# Fitting a nanobody to a bacterial DUF4329 protein

The surface this nanobody covers is assembled from separate stretches of its target, a bacterial DUF4329 domain-containing protein. A loop near the N-terminus runs into a helix, and later parts of the chain contribute strands and their adjoining loops. Together they offer a mixture of hydrophobic side chains, polar side chains and backbone groups available for hydrogen bonding.

Target sequence: MLAALTLIALSLLLHGPTATLPPQSEHAAALQWLARAQRLSFATDREYCGYLGRTAEGEIGFTQMQRGGHDGCTPLLPDTGLKLIASMHTHGAYDPDVPAEFPTALDIASDAREGVNGYISTPGGRLWYVDGTAQVAIQLCGLGCMPQDPAFHAGDDGPIRMTYSRAQLLRLEASH

Starting nanobody sequence: EVQLVESGGGLVQAGGSLRLSCVASGITISDDIMAWYRQPPGNERDWVATIYGSVATYADSVKGRFTVSRDNAKNTLYLQMNSLEPEDTATYYCWDIQHQIWGQGTLVTVSS

Residues are numbered sequentially along each chain, not by an antibody numbering scheme. All structures and outcomes described here are computed predictions, and no binding has been measured.

In the starting model, binder I33 in CDR1 rests against target L21. In CDR2, T50 hydrogen bonds to the backbone of target L140, Y52 lies where the target's loop meets its helix, and T57 touches target C145. In CDR3, I97 and Q98 meet target L21, and I97 also reaches L140. The framework takes part too: W47 covers target C141, G142, L143 and C145, while Y37 and W102 join W95 of CDR3 around target M162.

Each variant adds one mutation to the baseline, the best design so far, and is compared with it.

## CDR2 and the start of the target helix

Grafting S54N onto the starting design leaves its predicted grip on the target about the same. The CDR2 serine only grazes target Q24, and asparagine does likewise. Exchanging one small polar side chain for another at so light a contact apparently matters little, and S54 stays.

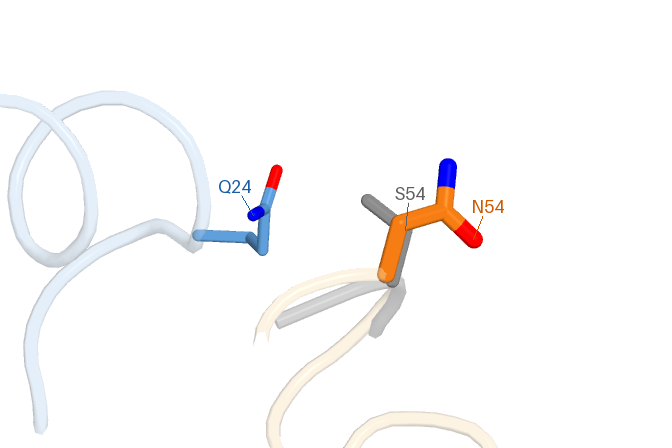
The S54N site beside target Q24, with the old side chain in gray, the new one in orange and the target residue in blue. Each close-up shows one of several predicted models, with close polar atoms joined by dashes; the text goes by what most predictions agree on, which may be fewer bonds.

If Y52N is made, binding is predicted to be better. The tyrosine hydrogen bonds to the backbone of target P22 and Q24 and lies against P22, P23, Q24 and H27. Asparagine keeps the bond to the P22 backbone, still touches Q24, and forms a hydrogen bond with H27. Nearby, binder I33 gains contact with target P22, and binder S54 now bonds to target Q24 through both backbone and side chain. A compact amide may let the surrounding residues settle against the target more closely than the bulky ring allows. Y52N enters the baseline.

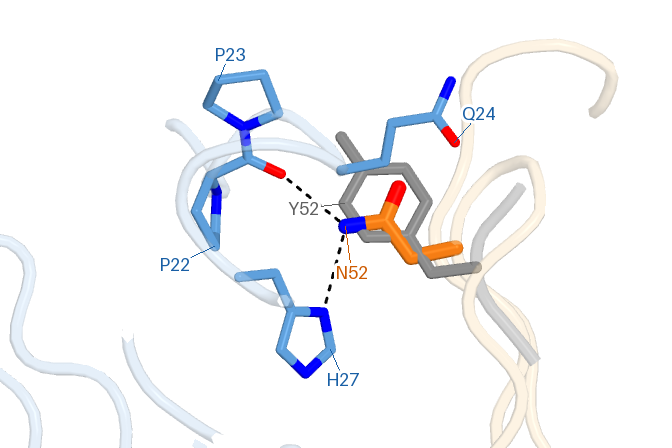
The Y52N site with target P22, P23, Q24 and H27.

Carrying G53E, the binder is expected to attach far less firmly. The CDR2 glycine scarcely reaches target Q24, whereas glutamate lies against it, and binder V55 loses its contact with target A28. The negative charge may be poorly accommodated here, or the loop may be nudged off the helix, but these modest changes do not fully explain so large a loss. The baseline keeps G53.

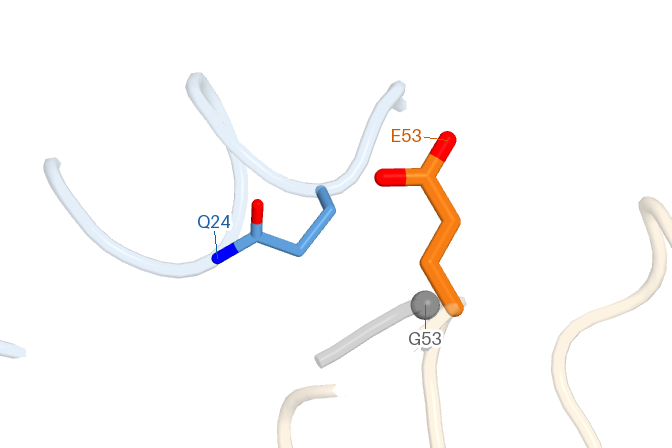
The G53E site with target Q24.

N52D is likely a major setback for predicted binding. Aspartate holds no consistent contact with the target, so the asparagine's interactions with P22, Q24 and H27 disappear. The binder shifts position, also losing the contact of its I33 with target P22 and the bonds from its S54 to target Q24. The two side chains are nearly the same shape, but aspartate is charged and lacks the amide's hydrogen bond donor. Because a proline backbone can only accept hydrogen bonds, that missing donor is a plausible cause. N52 is retained.

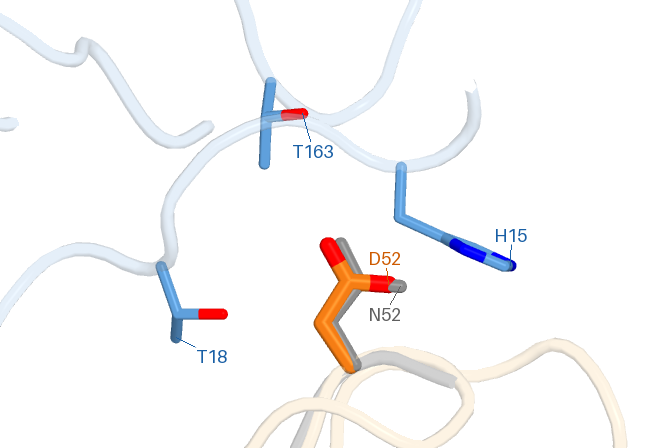
The N52D mutation, with the previous binder superimposed on the new pose and target H15, T18 and T163 drawn.

For V55Q, further along CDR2, the prediction is that binding worsens. Valine sits against target Q24 and A28. Glutamine preserves those contacts and adds a hydrogen bond to the A28 backbone, but binder T57 parts from target L31. The new bond may not repay the cost of taking an amide out of water and leaving the hydrophobic L31 less covered. The mutation is not carried forward.

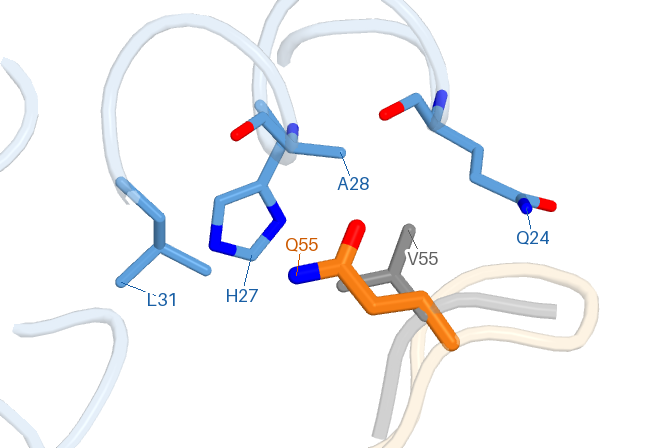
The V55Q site with target Q24, H27, A28 and L31.

## CDR1, CDR2 and the surface around target L140

Introducing I33M into the baseline improves its modelled grip on the target. Isoleucine at this CDR1 position touches target L21 and P22. Methionine keeps both and extends to H27 and L140. Its longer, unbranched and flexible side chain seems well suited to filling the largely nonpolar space where the target's loop, helix and strand come together. The baseline now carries I33M and Y52N.

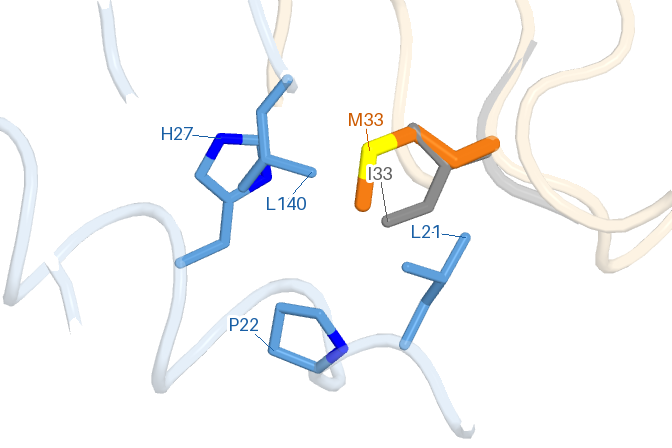
The I33M site with target L21, P22, H27 and L140.

If T57G is made, predicted binding is much poorer. This CDR2 threonine rests on target L31 and C145, and glycine maintains no contact in its place. The effect spreads: binder M33 loses target L21 and P22, and binder N52 loses its bond to the P22 backbone. A new hydrogen bond from binder K63 to the backbone of target G144 does not compensate. Removing the side chain probably leaves a gap and makes CDR2 more flexible, so T57 remains.

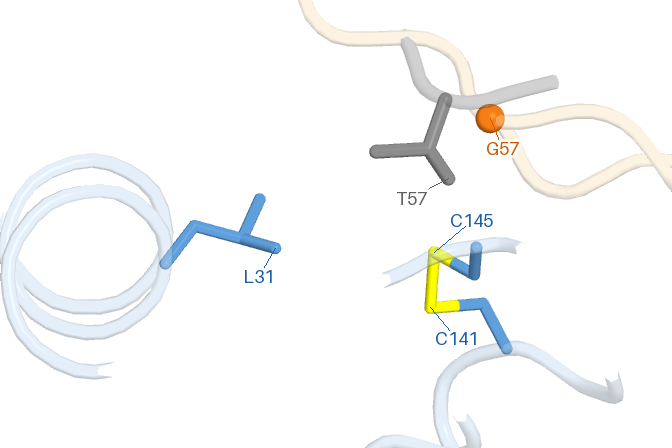
The T57G site with target L31, C141 and C145.

With T50I, the binder is predicted to attach much less firmly. Threonine hydrogen bonds to the backbone of target L140, but the isoleucine variant cannot be placed reliably on the target, so there are no new contacts to interpret. Isoleucine is larger and has no hydroxyl. It may therefore crowd the site while depriving a backbone group of its partner. T50 is kept.

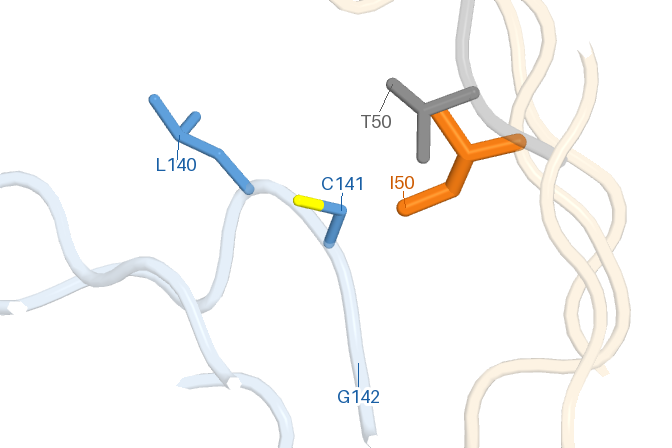
The T50I site with target L140, C141 and G142.

M33D is a severe setback in the predictions. Where methionine nestles among target L21, P22, H27 and L140, aspartate yields no trustworthy model of the complex. A reasonable inference is that a short, charged side chain can neither span this space nor tolerate burial beside leucine and proline. The baseline retains M33.

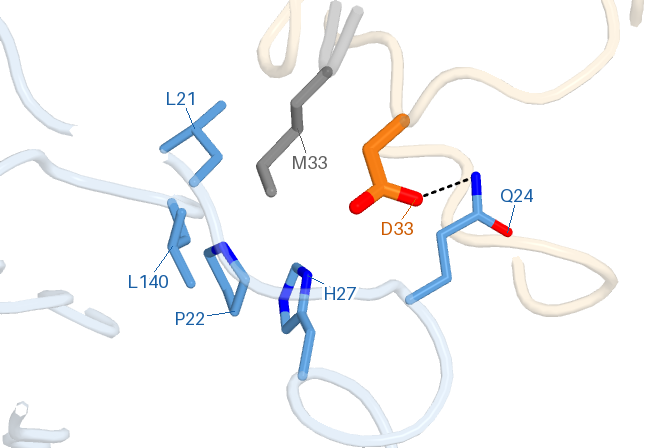
The M33D site with target L21, P22, Q24, H27 and L140.

## Contacts near target Q24 and T163

In the case of G53R, predicted binding holds about level. Arginine lies against target Q24, which glycine only brushes, but the added contact brings no evident benefit and G53 stays. Glutamate touches the same residue and fares far worse, which suggests that charge matters more than size at this position. The comparison is imperfect, because the baseline has since acquired I33M.

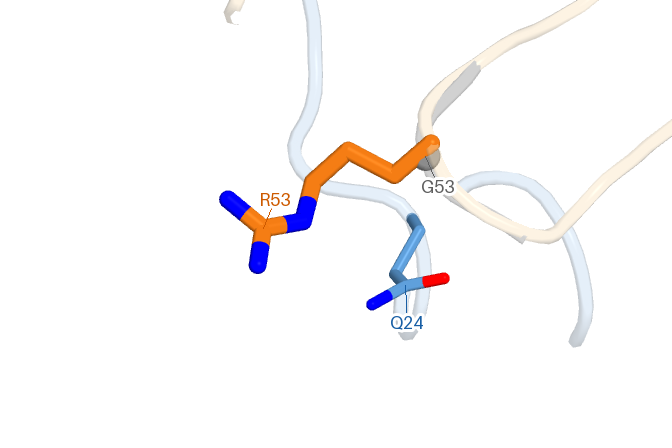
The G53R site with target Q24.

Grafting Q100Y onto the baseline greatly loosens its predicted grip. The CDR3 glutamine makes only glancing contact with target T163, while tyrosine presses against T163 and reaches target H15 and G16. The contacts alone do not explain the loss, although the rigid ring may be awkward to accommodate beside the target's N-terminal segment. Touching more of a target does not necessarily mean fitting it better, and Q100 is retained.

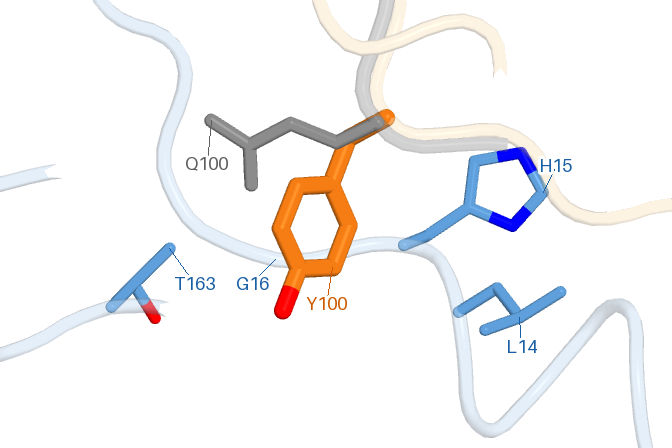
The Q100Y mutation, with the previous binder superimposed on the new pose and target L14, H15, G16 and T163 drawn.

## The surface around target H27

If M33G is made, binding is expected to be poorer. Glycine keeps only a faint contact with target L21 and gives up P22, H27 and L140. Binder T50 now lies against target L140 and binder V55 against target H27, while binder N52 no longer rests on target Q24. The neighbors appear to compensate only partly for the missing side chain, and M33 stays. The loss is smaller than with aspartate, consistent with an empty space costing less than a buried charge.

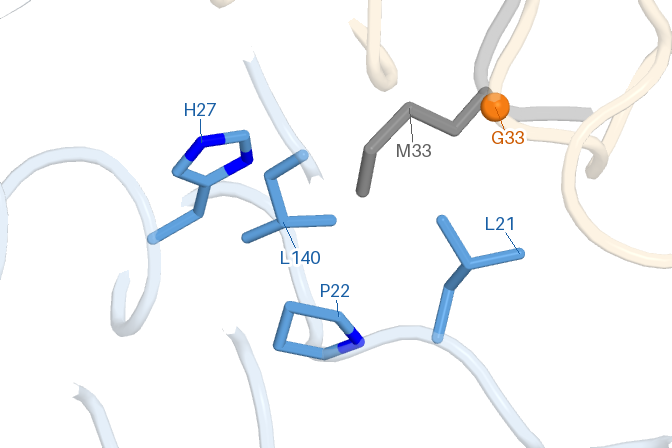
The M33G site with target L21, P22, H27 and L140.

Carrying V55F, the binder is predicted to attach more firmly. Valine touches target Q24 and A28, whereas phenylalanine spreads along the helix over H27, A28 and L31, and its backbone hydrogen bonds to Q24. Binder Q100 also gains a hydrogen bond to target T163. As with V55Q, binder T57 loses target L31, but here the ring takes over that contact. This face of the helix seems to favor a broad nonpolar side chain over a polar one. V55F joins I33M and Y52N in the baseline.

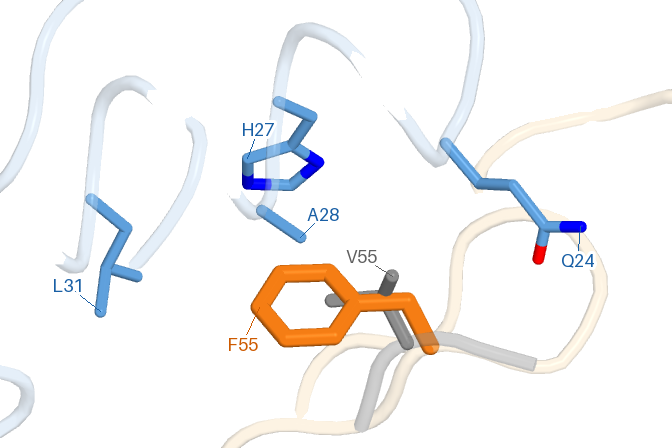
The V55F site with target Q24, H27, A28 and L31.

## Polar side chains in CDR3 and CDR2

Q100T is predicted to be a wash. The shorter threonine gives up the glutamine's hydrogen bond to target T163 and only skims P17 and T163. That bond apparently contributes little, perhaps because water can satisfy the same groups. With no clear gain, the baseline keeps Q100.

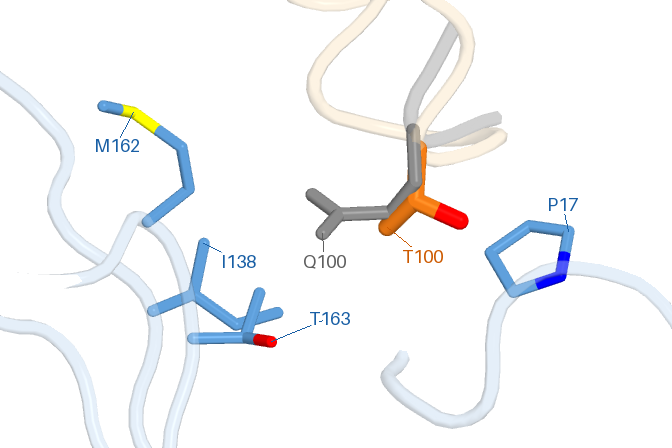
The Q100T site with target P17, I138, M162 and T163.

For S54M, computed binding stays about the same. Serine hydrogen bonds to target Q24 through its side chain and its backbone, and methionine preserves just the backbone bond. Together with S54N, this suggests that the identity of the side chain matters little here, since other residues can offer the same backbone groups. S54 remains.

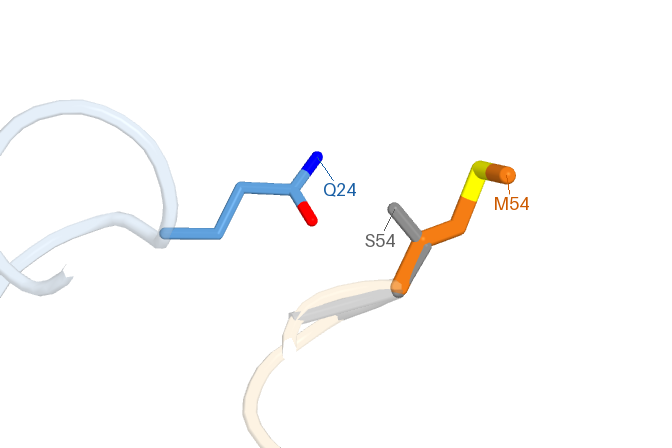
The S54M site with target Q24.

## The interface as a whole

The best design overall combines I33M, Y52N and V55F. It is predicted to bind far better than the starting nanobody, and its interface is modelled with confidence.

Final nanobody sequence: EVQLVESGGGLVQAGGSLRLSCVASGITISDDMMAWYRQPPGNERDWVATINGSFATYADSVKGRFTVSRDNAKNTLYLQMNSLEPEDTATYYCWDIQHQIWGQGTLVTVSS

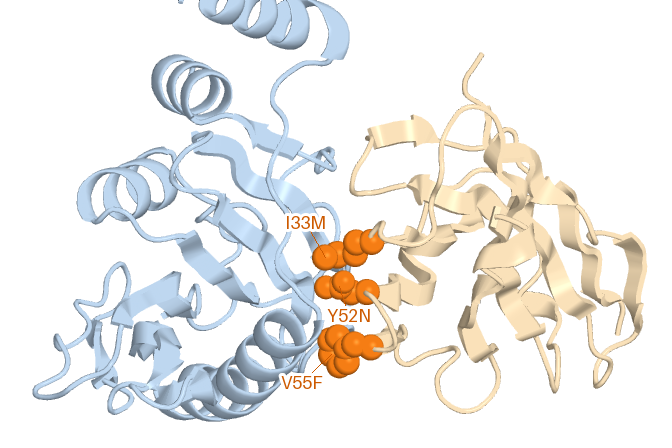
The whole final complex, with the target in pale blue, the binder in pale orange and the side chains introduced by I33M, Y52N and V55F as orange spheres.

Against this target, the predictions favor hydrophobic side chains with enough reach at binder positions 33 and 55. A long, flexible one at 33 links target L21, P22, H27 and L140, and an aromatic one at 55 covers the helix at H27, A28 and L31. They also favor compact, neutral polar residues elsewhere in CDR2: asparagine at 52 to bond with target H27 and the P22 backbone, threonine at 50 to bond with the L140 backbone, and threonine at 57 to rest on C145. Binder W47 over target C141, G142 and C145, the aromatic cluster around target M162, and binder I97 and Q98 on target L21 complete the interface, although no variant tests them.

Binder position 54 appears tolerant, 53 accepts arginine as well as glycine, and 100 accepts threonine as well as glutamine. The predictions argue against acidic residues at 33, 52 and 53, glycine at 33 or 57, isoleucine in place of the hydroxyl-bearing residue at 50, a polar amide at 55, and a bulky tyrosine at 100.